Student: The target is a tail assembly chaperone from Pseudomonas: MAKISFQQNPTFKVDVEIPRVGGSAVKVPFTFNYLNRDQLAEFTDAEIQYSKEISDLIKDEQPSVKEVSAKAEEFQFDQLKKAINSWGFSEDLTDDNLRAVIRSAVAVPIAILDAYKGAYNKAREGNLPA

The starting nanobody, numbered sequentially, is: EVQLVESGGGLVQPGGSLRLSCTTSTSISDAYILGWYRQAPGKQRELVASIASNGLKLYADSMKGRFTISRDNARNTVFLEMNNLTTEDTAVYYCNAAVPNEKGRVQAYWGQGTQVTVSS

Folding the sequences together gives this model.
């Protein structure tokens, strides 16, 4: 009889559809970190705070495109750094390469975060895509 | 000048559903914020739902999975699907978009609003 632990798997795998300029999207395998309830609450609180800060900045100051883009890129870096355990790109997963991915195309970090959040809910329910 | 036009409001009974649409005069593909706010009589305007440029969707706590924000970039349209409506949802609903202006600065634009009334 197998022993059953209450411990959840610390990671889960997803094939992410990565947009390509001028071509079809390419599937890239990712391994994402599973956040426990406290860690997920912190992740969610950070998203709420970012949204409030960026909305207030735009309403109050009419910032330059460069200023808003820099804040968005830094927040995406923080999110992806927490979410990604490993990736299937040929380049090593390093801070510099992660920043390069974020700066290279607007659609790519969005696709990764959308896949993370979508699959994360399925992982919580025990219904991971094949 | 960027124009936002809401539609889909109206009278609905409690428990009913509505789908609001907001069409913009400019591309929303580059939008930094797309959102819906509402204002009931005698109250301050409050966030209902938003989509940020990084893909983040946020909903006010009171919406509790009843509302869904979405976008169709090809049609320059933002949607709000509202389900299980109650009289507390009665308000004018405003579309909001933050996009670059002609001076290269990010500016928020608002629609004129569409009335949603939930009454038996």
């Amino acid at each position: 009889m197998a022993k059953i632990s209450f411990q959840q798997n610390p990671t889960f795998k997803v094939d992410v559809e990565i947009p390509r300029v001028g071509g079809s999207a390419v599937k890239v395998p990712f391994t994402f970190n599973y956040l426990n309830r406290d860690q997920l609450a912190e992740f969610t609180d950070a998203e709420i705070q970012y949204s409030k800060e960026i909305s207030d900045l735009i309403k109050d100051e009419q910032p330059s495109v460069k200023e808003v883009s820099a804040k968005a890129e830094e927040f995406q870096f923080d999110q992806l750094k927490k979410a990604i355990n490993s990736w299937g790109f040929s380049e090593d997963l390093t801070d510099d390469n992660l920043r390069a991915v974020i700066r290279s195309a607007v659609a790519v970090p969005i696709a990764i975060l959308d896949a993370y959040k979508g699959a994360y809910n399925k992982a919580r329910e025990g219904n991971l895509p094949a | 000048e960027v124009q936002l036009v809401e539609s889909g409001g109206g009278l609905v009974q409690p428990g009913g559903s509505l789908r609001l649409s907001c069409t913009t005069s400019t591309s929303i593909s580059d939008a930094y914020i797309l959102g819906w706010y509402r204002q009931a009589p005698g109250k301050q305007r409050e966030l209902v739902a938003s989509i940020a440029s990084n893909g983040l969707k946020l909903y006010a706590d009171s919406m509790k999975g009843r509302f869904t924000i979405s976008r169709d970039n090809a049609r320059n349209t933002v949607f709000l699907e509202m389900n299980n409506l109650t009289t507390e949802d009665t308000a004018v609903y405003y579309c909001n978009a933050a996009v670059p202006n002609e001076k290269g600065r990010v500016q928020a634009y608002w629609g004129q609003g569409t009335q949603v009334t939930v009454s038996s």

Tutor: All structures here are modeled, and every verdict on binding is computed from them rather than measured.

Student: The first round is p.Asn54Gln, in the nanobody's CDR2. Asn54 rests against target Gln76. What happens?

Tutor: It comes out behind in the prediction, so Asn54 stays. Glutamine keeps that contact and adds target Tyr50, which doesn't explain the loss; the longer side chain may fit awkwardly.

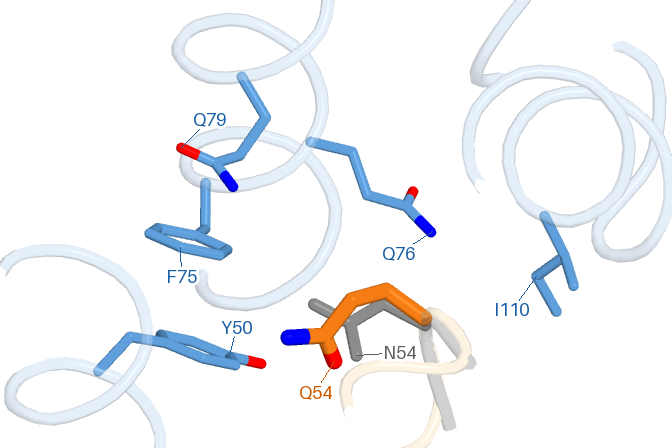
p.Asn54Gln near target Tyr50 and Gln76, with the old side chain gray, the new one orange and target residues blue. In every panel, a dashed line is a polar contact in that particular model; the text counts only contacts that most of the models share.

Student: Next is p.Ile33Leu/p.Gln107Val. Ile33 in CDR1 touches the target helix at Ile54, Ser55 and Ile58; Gln107 in CDR3 touches target Gln62.

Tutor: Predicted binding is essentially unchanged, and the parent sequence stands. Leu33 retains only Ser55, Val107 still meets Gln62, and binder Leu58 loses target Ser51. Those lost contacts seem to cost little.

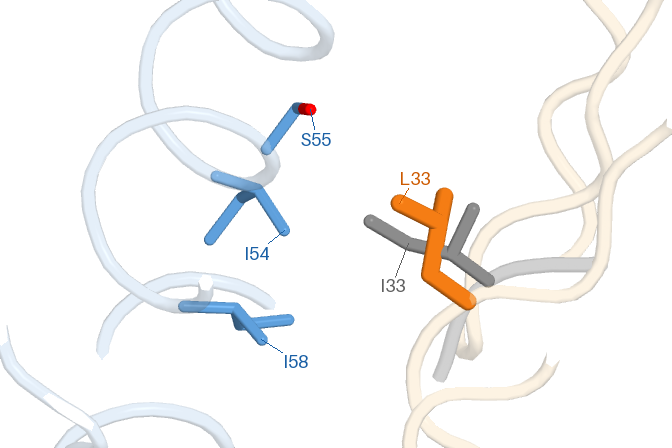
p.Ile33Leu beside target Ile54, Ser55 and Ile58.

Student: What about p.Val106Ser/p.Gln107Ser? Besides Gln107's contact, Val106 nestles among target Ile58, Val65 and Val68, its backbone hydrogen-bonded to that of target Pro63.

Tutor: The pair comes out far behind in the prediction and is dropped. No reliable binding arrangement emerges. Small, polar serine probably suits that hydrophobic patch poorly, though either mutation could contribute.

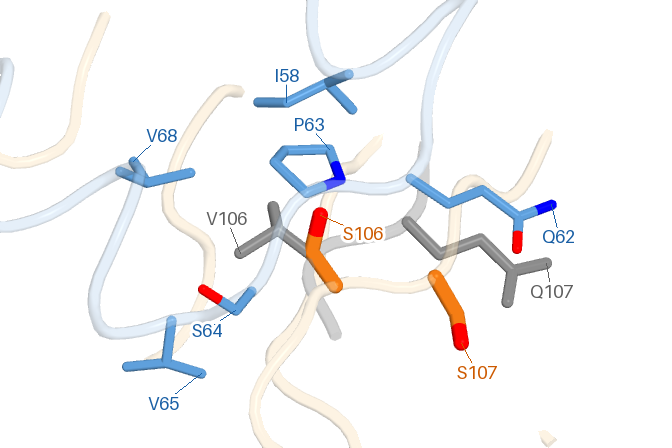
p.Val106Ser/p.Gln107Ser with target Ile58, Gln62, Pro63, Val65 and Val68.

Student: And p.Leu56Val? In CDR2, Leu56 leans on target Glu47.

Tutor: Predicted binding is improved, and Val56 enters the parent sequence. It contacts target Tyr50 and Phe75 as well as Glu47, while binder Asn54 gains hydrogen bonds to Tyr50 and the backbone of target Ala72. A shorter side chain may let the loop settle closer to the aromatic rings.

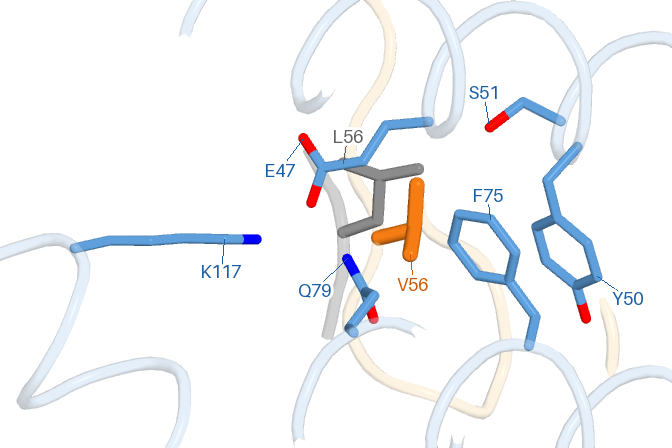
p.Leu56Val near target Glu47, Tyr50 and Phe75.

Student: Then comes p.Asn54Thr/p.Leu58Arg, both in CDR2. Asn54 now packs and hydrogen-bonds with target Tyr50, Ala72 and Gln76; Leu58 touches target Ile48 and Ser51.

Tutor: This is expected to enhance affinity, so both carry forward. Thr54 keeps the packing without the hydrogen bonds, and binder Val56 loses Tyr50. Arg58 hydrogen-bonds to Ser51 and lies against target Lys52. A long, polar-tipped side chain plausibly suits that surface, but the credit can't be divided.

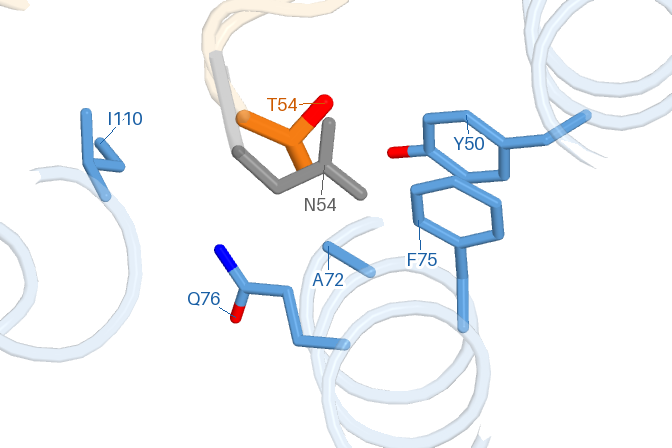
p.Asn54Thr with target Tyr50, Ala72 and Gln76.

Student: How does p.Pro100Ala/p.Ala108Pro fare in CDR3? Pro100 sits against target Val65, and Ala108 grazes target Ile58.

Tutor: It comes out ahead in the prediction and becomes the parent sequence. Both new residues only skim those same partners. Binder Tyr32 gains Val65 but loses its hydrogen bond to target Ser69, and binder Val56 regains target Tyr50. Relocating the rigid proline may favor a better-fitting loop shape.

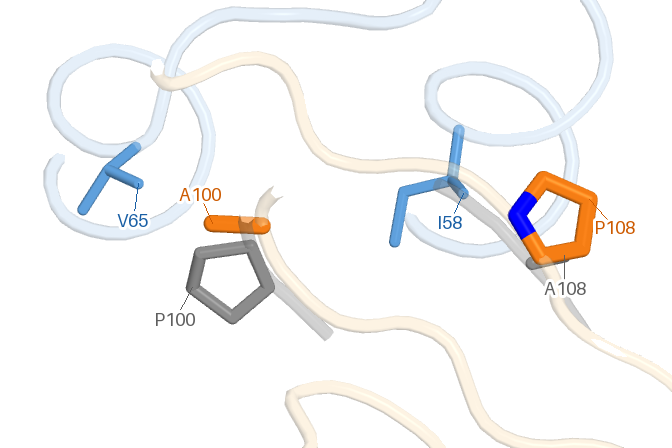
p.Pro100Ala/p.Ala108Pro near target Ile58 and Val65.

Student: Now p.Arg58Gly/p.Arg105Ala. Arg58 engages target Ser51 and Lys52. Arg105 in CDR3 runs along the target loop at Gln62, Pro63 and Ser64, hydrogen-bonding to Gln62's backbone.

Tutor: Predicted binding is sharply reduced, so both arginines stay. Gly58 hardly reaches Ser51, and Ala105 keeps only its packing with Gln62. Losing reach and hydrogen bonds at two sites is the likely cost.

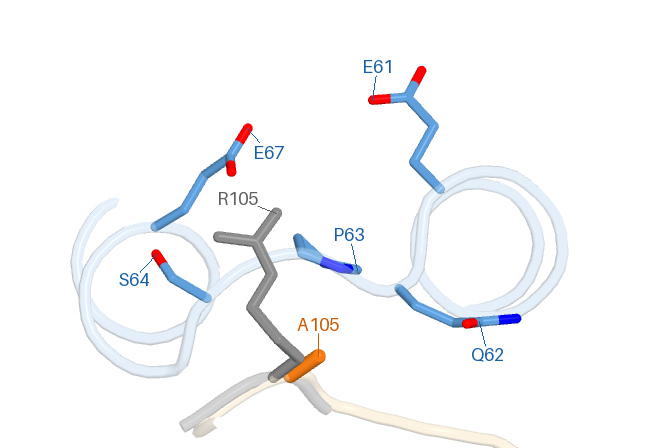
p.Arg105Ala beside target Gln62, Pro63 and Ser64.

Student: What of p.Ser50Ile/p.Val106Pro? Ser50 in CDR2 just brushes target Ser51, while Val106 has its hydrophobic contacts and backbone bond.

Tutor: This falls far behind in the prediction and is discarded, with no dependable placement on the target. Proline lacks the backbone NH for donating a hydrogen bond, and isoleucine might crowd the interface; either could be responsible.

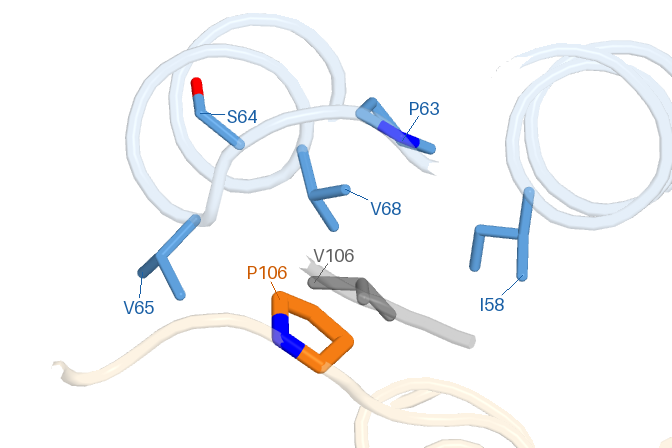
p.Val106Pro laid onto the parent's pose, with target Ile58, Pro63, Val65 and Val68.

Student: And p.Val56Met? Val56 sits against target Glu47, Tyr50 and Phe75.

Tutor: It is expected to reduce affinity greatly, so valine remains. Methionine touches Glu47 and target Ser51 but neither aromatic ring. Leucine missed both too, suggesting that this site prefers a compact side chain.

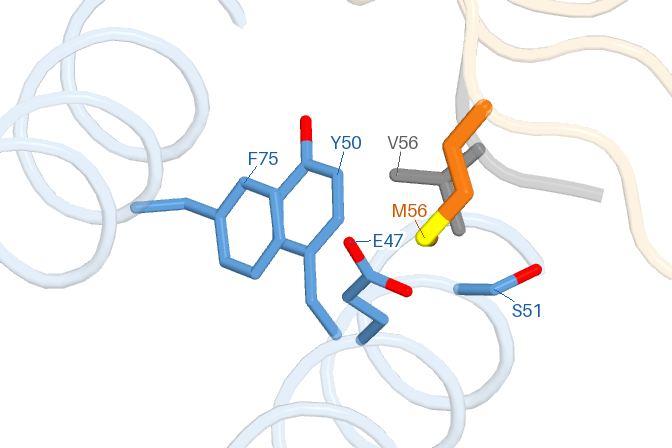
p.Val56Met with target Glu47, Tyr50, Ser51 and Phe75.

Student: Next, p.Gly55Asn/p.Gly104Asp. Gly55 in CDR2 has no lasting target contact; Gly104 in CDR3 makes a backbone-to-backbone hydrogen bond with target Val65.

Tutor: Predicted binding is improved, and the parent sequence takes both. Asn55 hydrogen-bonds to target Asp114, and Asp104 preserves the backbone bond. An amide is a natural partner for a carboxylate, although replacing flexible glycines might also steady the loops.

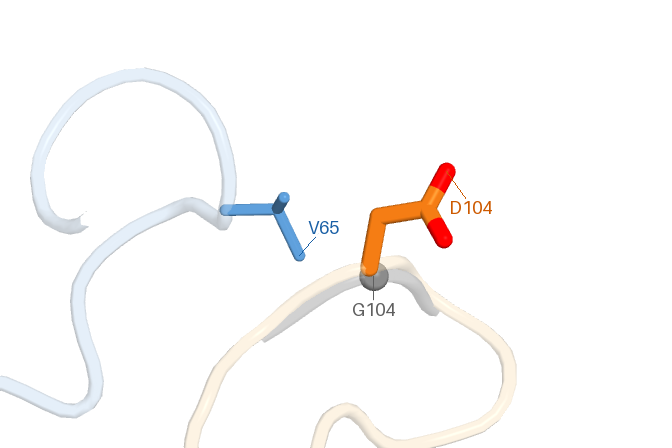
p.Gly104Asp beside target Val65.

Student: How about p.Arg105Asn/p.Val106Pro? Arg105 now touches target Gln62 and Ser64 and forms a salt bridge with target Glu67. Val106 still meets target Ile58, Val65, Val68 and Pro63.

Tutor: The prediction puts it far behind, and neither is kept. Asn105 reaches Pro63 and Gln62's backbone, but the salt bridge is gone. Pro106 loses Val68 and the backbone bond to Pro63, and binder Gln107 leaves Gln62. Together these probably loosen CDR3's hold.

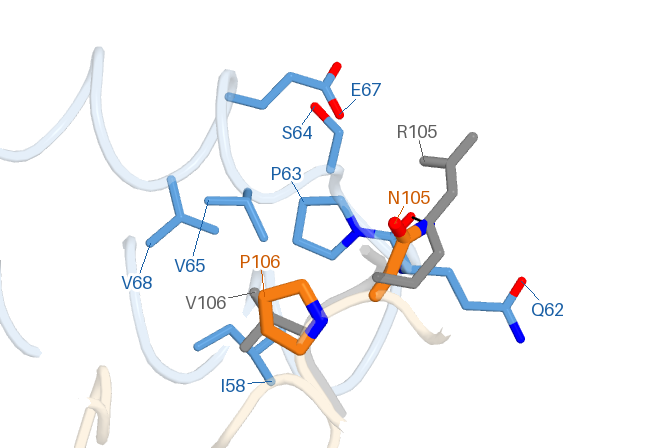
p.Arg105Asn/p.Val106Pro with target Gln62, Pro63, Glu67 and Val68.

Student: Then p.Tyr32Trp/p.Pro108Val. Tyr32 in CDR1 covers target Val65 and Val68, and Pro108 lightly touches target Ile58.

Tutor: Predicted binding is reduced, leaving the parent sequence in place. Trp32 keeps Val68 but trades Val65 for target Ser69; Val108 only grazes Ile58 and target Lys59. The bigger ring may fit less well, or the loop may miss proline's stiffness.

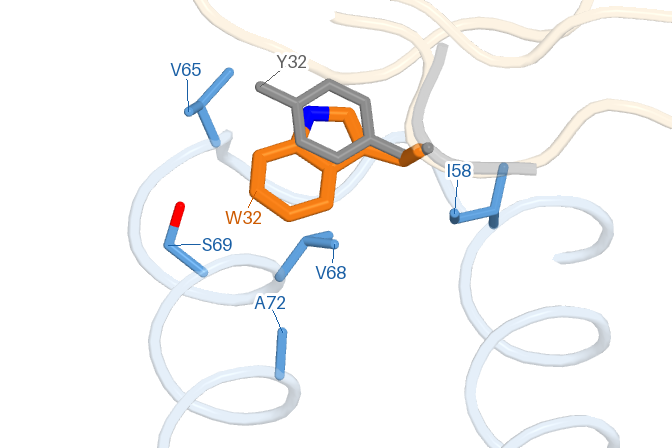
p.Tyr32Trp near target Val65, Val68 and Ser69.

Student: What does p.Asp104Glu do? Asp104 has that backbone bond to target Val65.

Tutor: It comes out about level in the prediction, so Asp104 stays. Glutamate makes the same bond, as glycine did, suggesting that the backbone matters more than side-chain length.

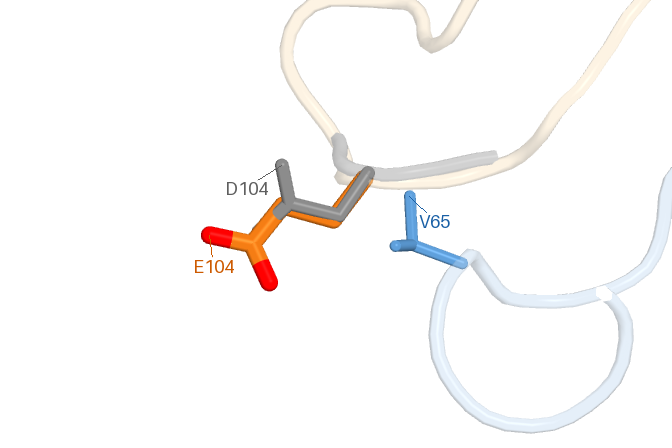
p.Asp104Glu beside target Val65.

Student: And p.Gln107Val alone, where Gln107 rests on target Gln62?

Tutor: No real change in affinity is expected, and it isn't adopted. Valine touches Gln62 too, so the glutamine's amide appears dispensable.

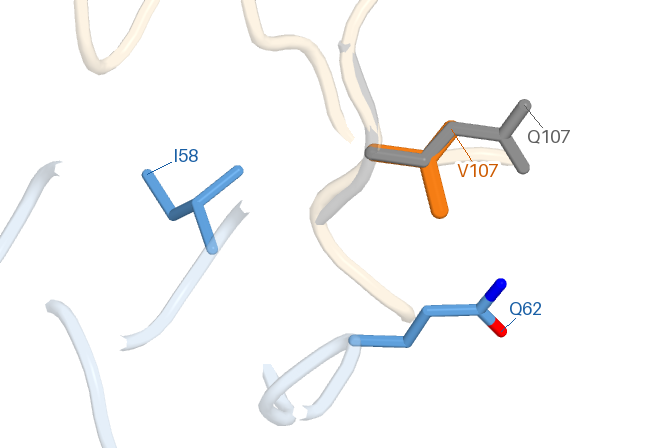
p.Gln107Val near target Ile58 and Gln62.

Student: What about p.Ile33Leu/p.Asp104Glu? Ile33 contacts target Ile54, Ser55 and Ile58, and Asp104 bonds to target Val65.

Tutor: Again, predicted binding is about unchanged, and the parent sequence holds. Leu33 loses Ile54 but keeps the other two, while Glu104 retains the backbone bond. Either branched hydrophobic residue seems adequate against this helix.

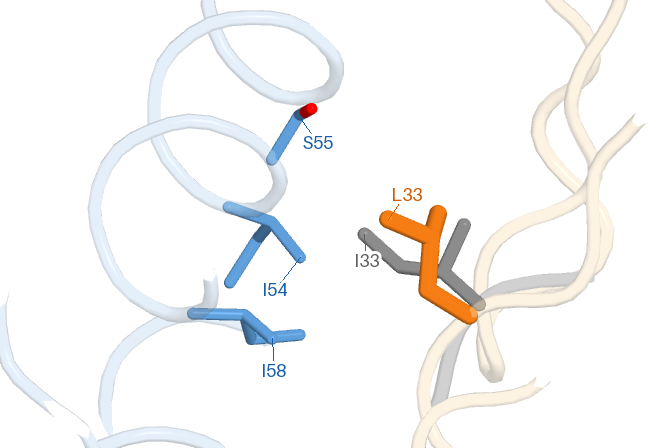
p.Ile33Leu with target Ile54, Ser55 and Ile58.

Student: Now p.Ser53Gly/p.Ala100Gly. Ser53 in CDR2 only skims target Ile110, as Ala100 does target Val65.

Tutor: A large drop in affinity is expected, so both are set aside. Gly53 has no stable contact, and Gly100 still skims Val65. Binder Tyr32 loses Val65, binder Thr54 swaps target Tyr50 and Ala72 for Ile110, and binder Ala52 gains target Ser51. Glycine's flexibility may unsettle the loops that position these neighbors.

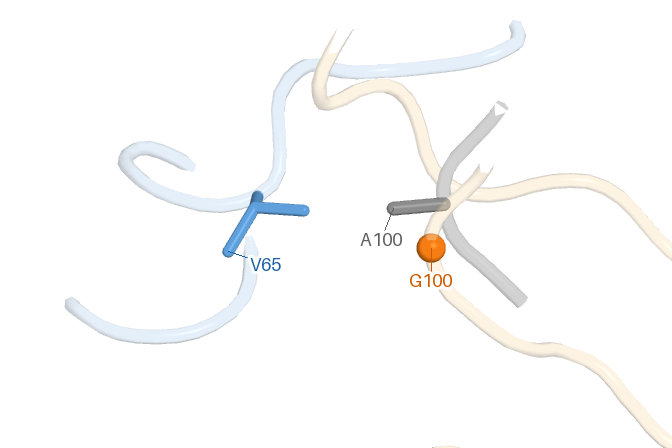
p.Ala100Gly beside target Val65.

Student: And p.Ile33Leu/p.Ala52Leu? Ile33 has its three helix contacts, and Ala52 in CDR2 scarcely meets target Tyr50.

Tutor: It roughly ties in the prediction and isn't carried forward. Leu33 again loses target Ile54, while Leu52 reaches target Tyr50, Ser51 and Ile54. Binder Thr54 gains a hydrogen bond to Tyr50, and binder Pro108 settles against target Ile58. The contacts don't explain why no benefit follows.

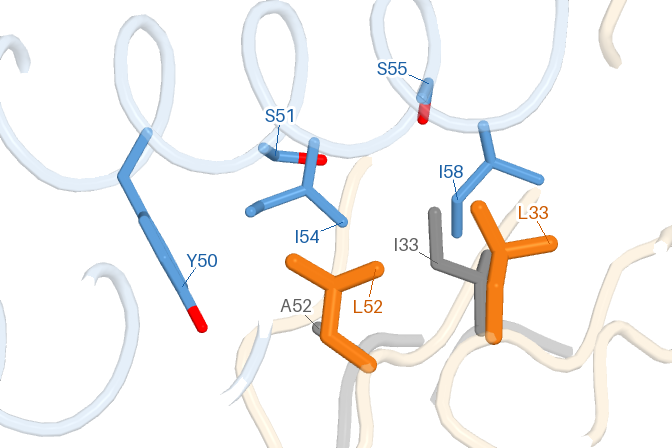
p.Ile33Leu/p.Ala52Leu with target Tyr50, Ser51, Ile54, Ser55 and Ile58.

Student: Which design is best overall?

Tutor: The one carrying p.Asn54Thr/p.Gly55Asn/p.Leu56Val/p.Leu58Arg/p.Pro100Ala/p.Gly104Asp/p.Ala108Pro. It comes out far ahead of the start in the prediction, with a confidently modeled interface: EVQLVESGGGLVQPGGSLRLSCTTSTSISDAYILGWYRQAPGKQRELVASIASTNVKRYADSMKGRFTISRDNARNTVFLEMNNLTTEDTAVYYCNAAVANEKDRVQPYWGQGTQVTVSS

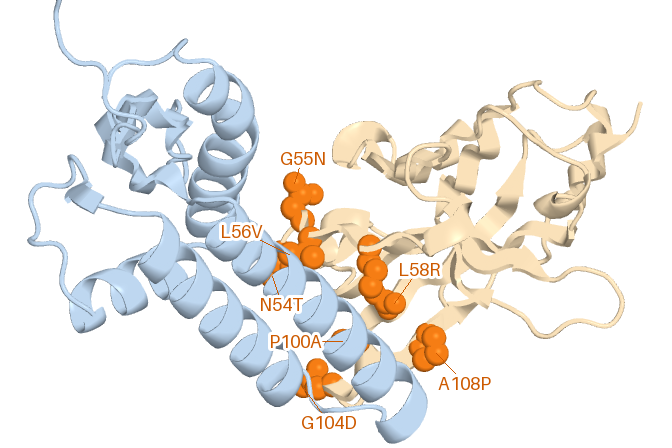
The final complex, with the target pale blue, the binder pale orange and side chains that differ from the start as orange spheres.

Student: So what does this target want from a binder?

Tutor: The predictions favor hydrophobic cover for target Ile58, Val65 and Val68, supplied by the binder's Val106, Tyr32, Ala98 and isoleucine or leucine at 33. Binder positions 104 and 106 add backbone hydrogen bonds to target Val65 and Pro63, while Arg105 offers a positive charge to target Glu67.

In CDR2, compact Val56 against target Tyr50 and Phae75 is the one gain traced to a single mutation. Small Thr54 beside target Ala72, polar Asn55 facing target Asp114 and long Arg58 bonding to target Ser51 are favored within paired changes, as are Ala100 and Pro108 in CDR3. Binder positions 104 and 107 tolerate some variation.

The predictions argue against longer side chains at binder positions 54 and 56. On evidence from pairs, they also disfavor serine or proline at 106, shortening the arginines at 58 and 105, glycines at 53 and 100, and tryptophan at 32 with valine at 108.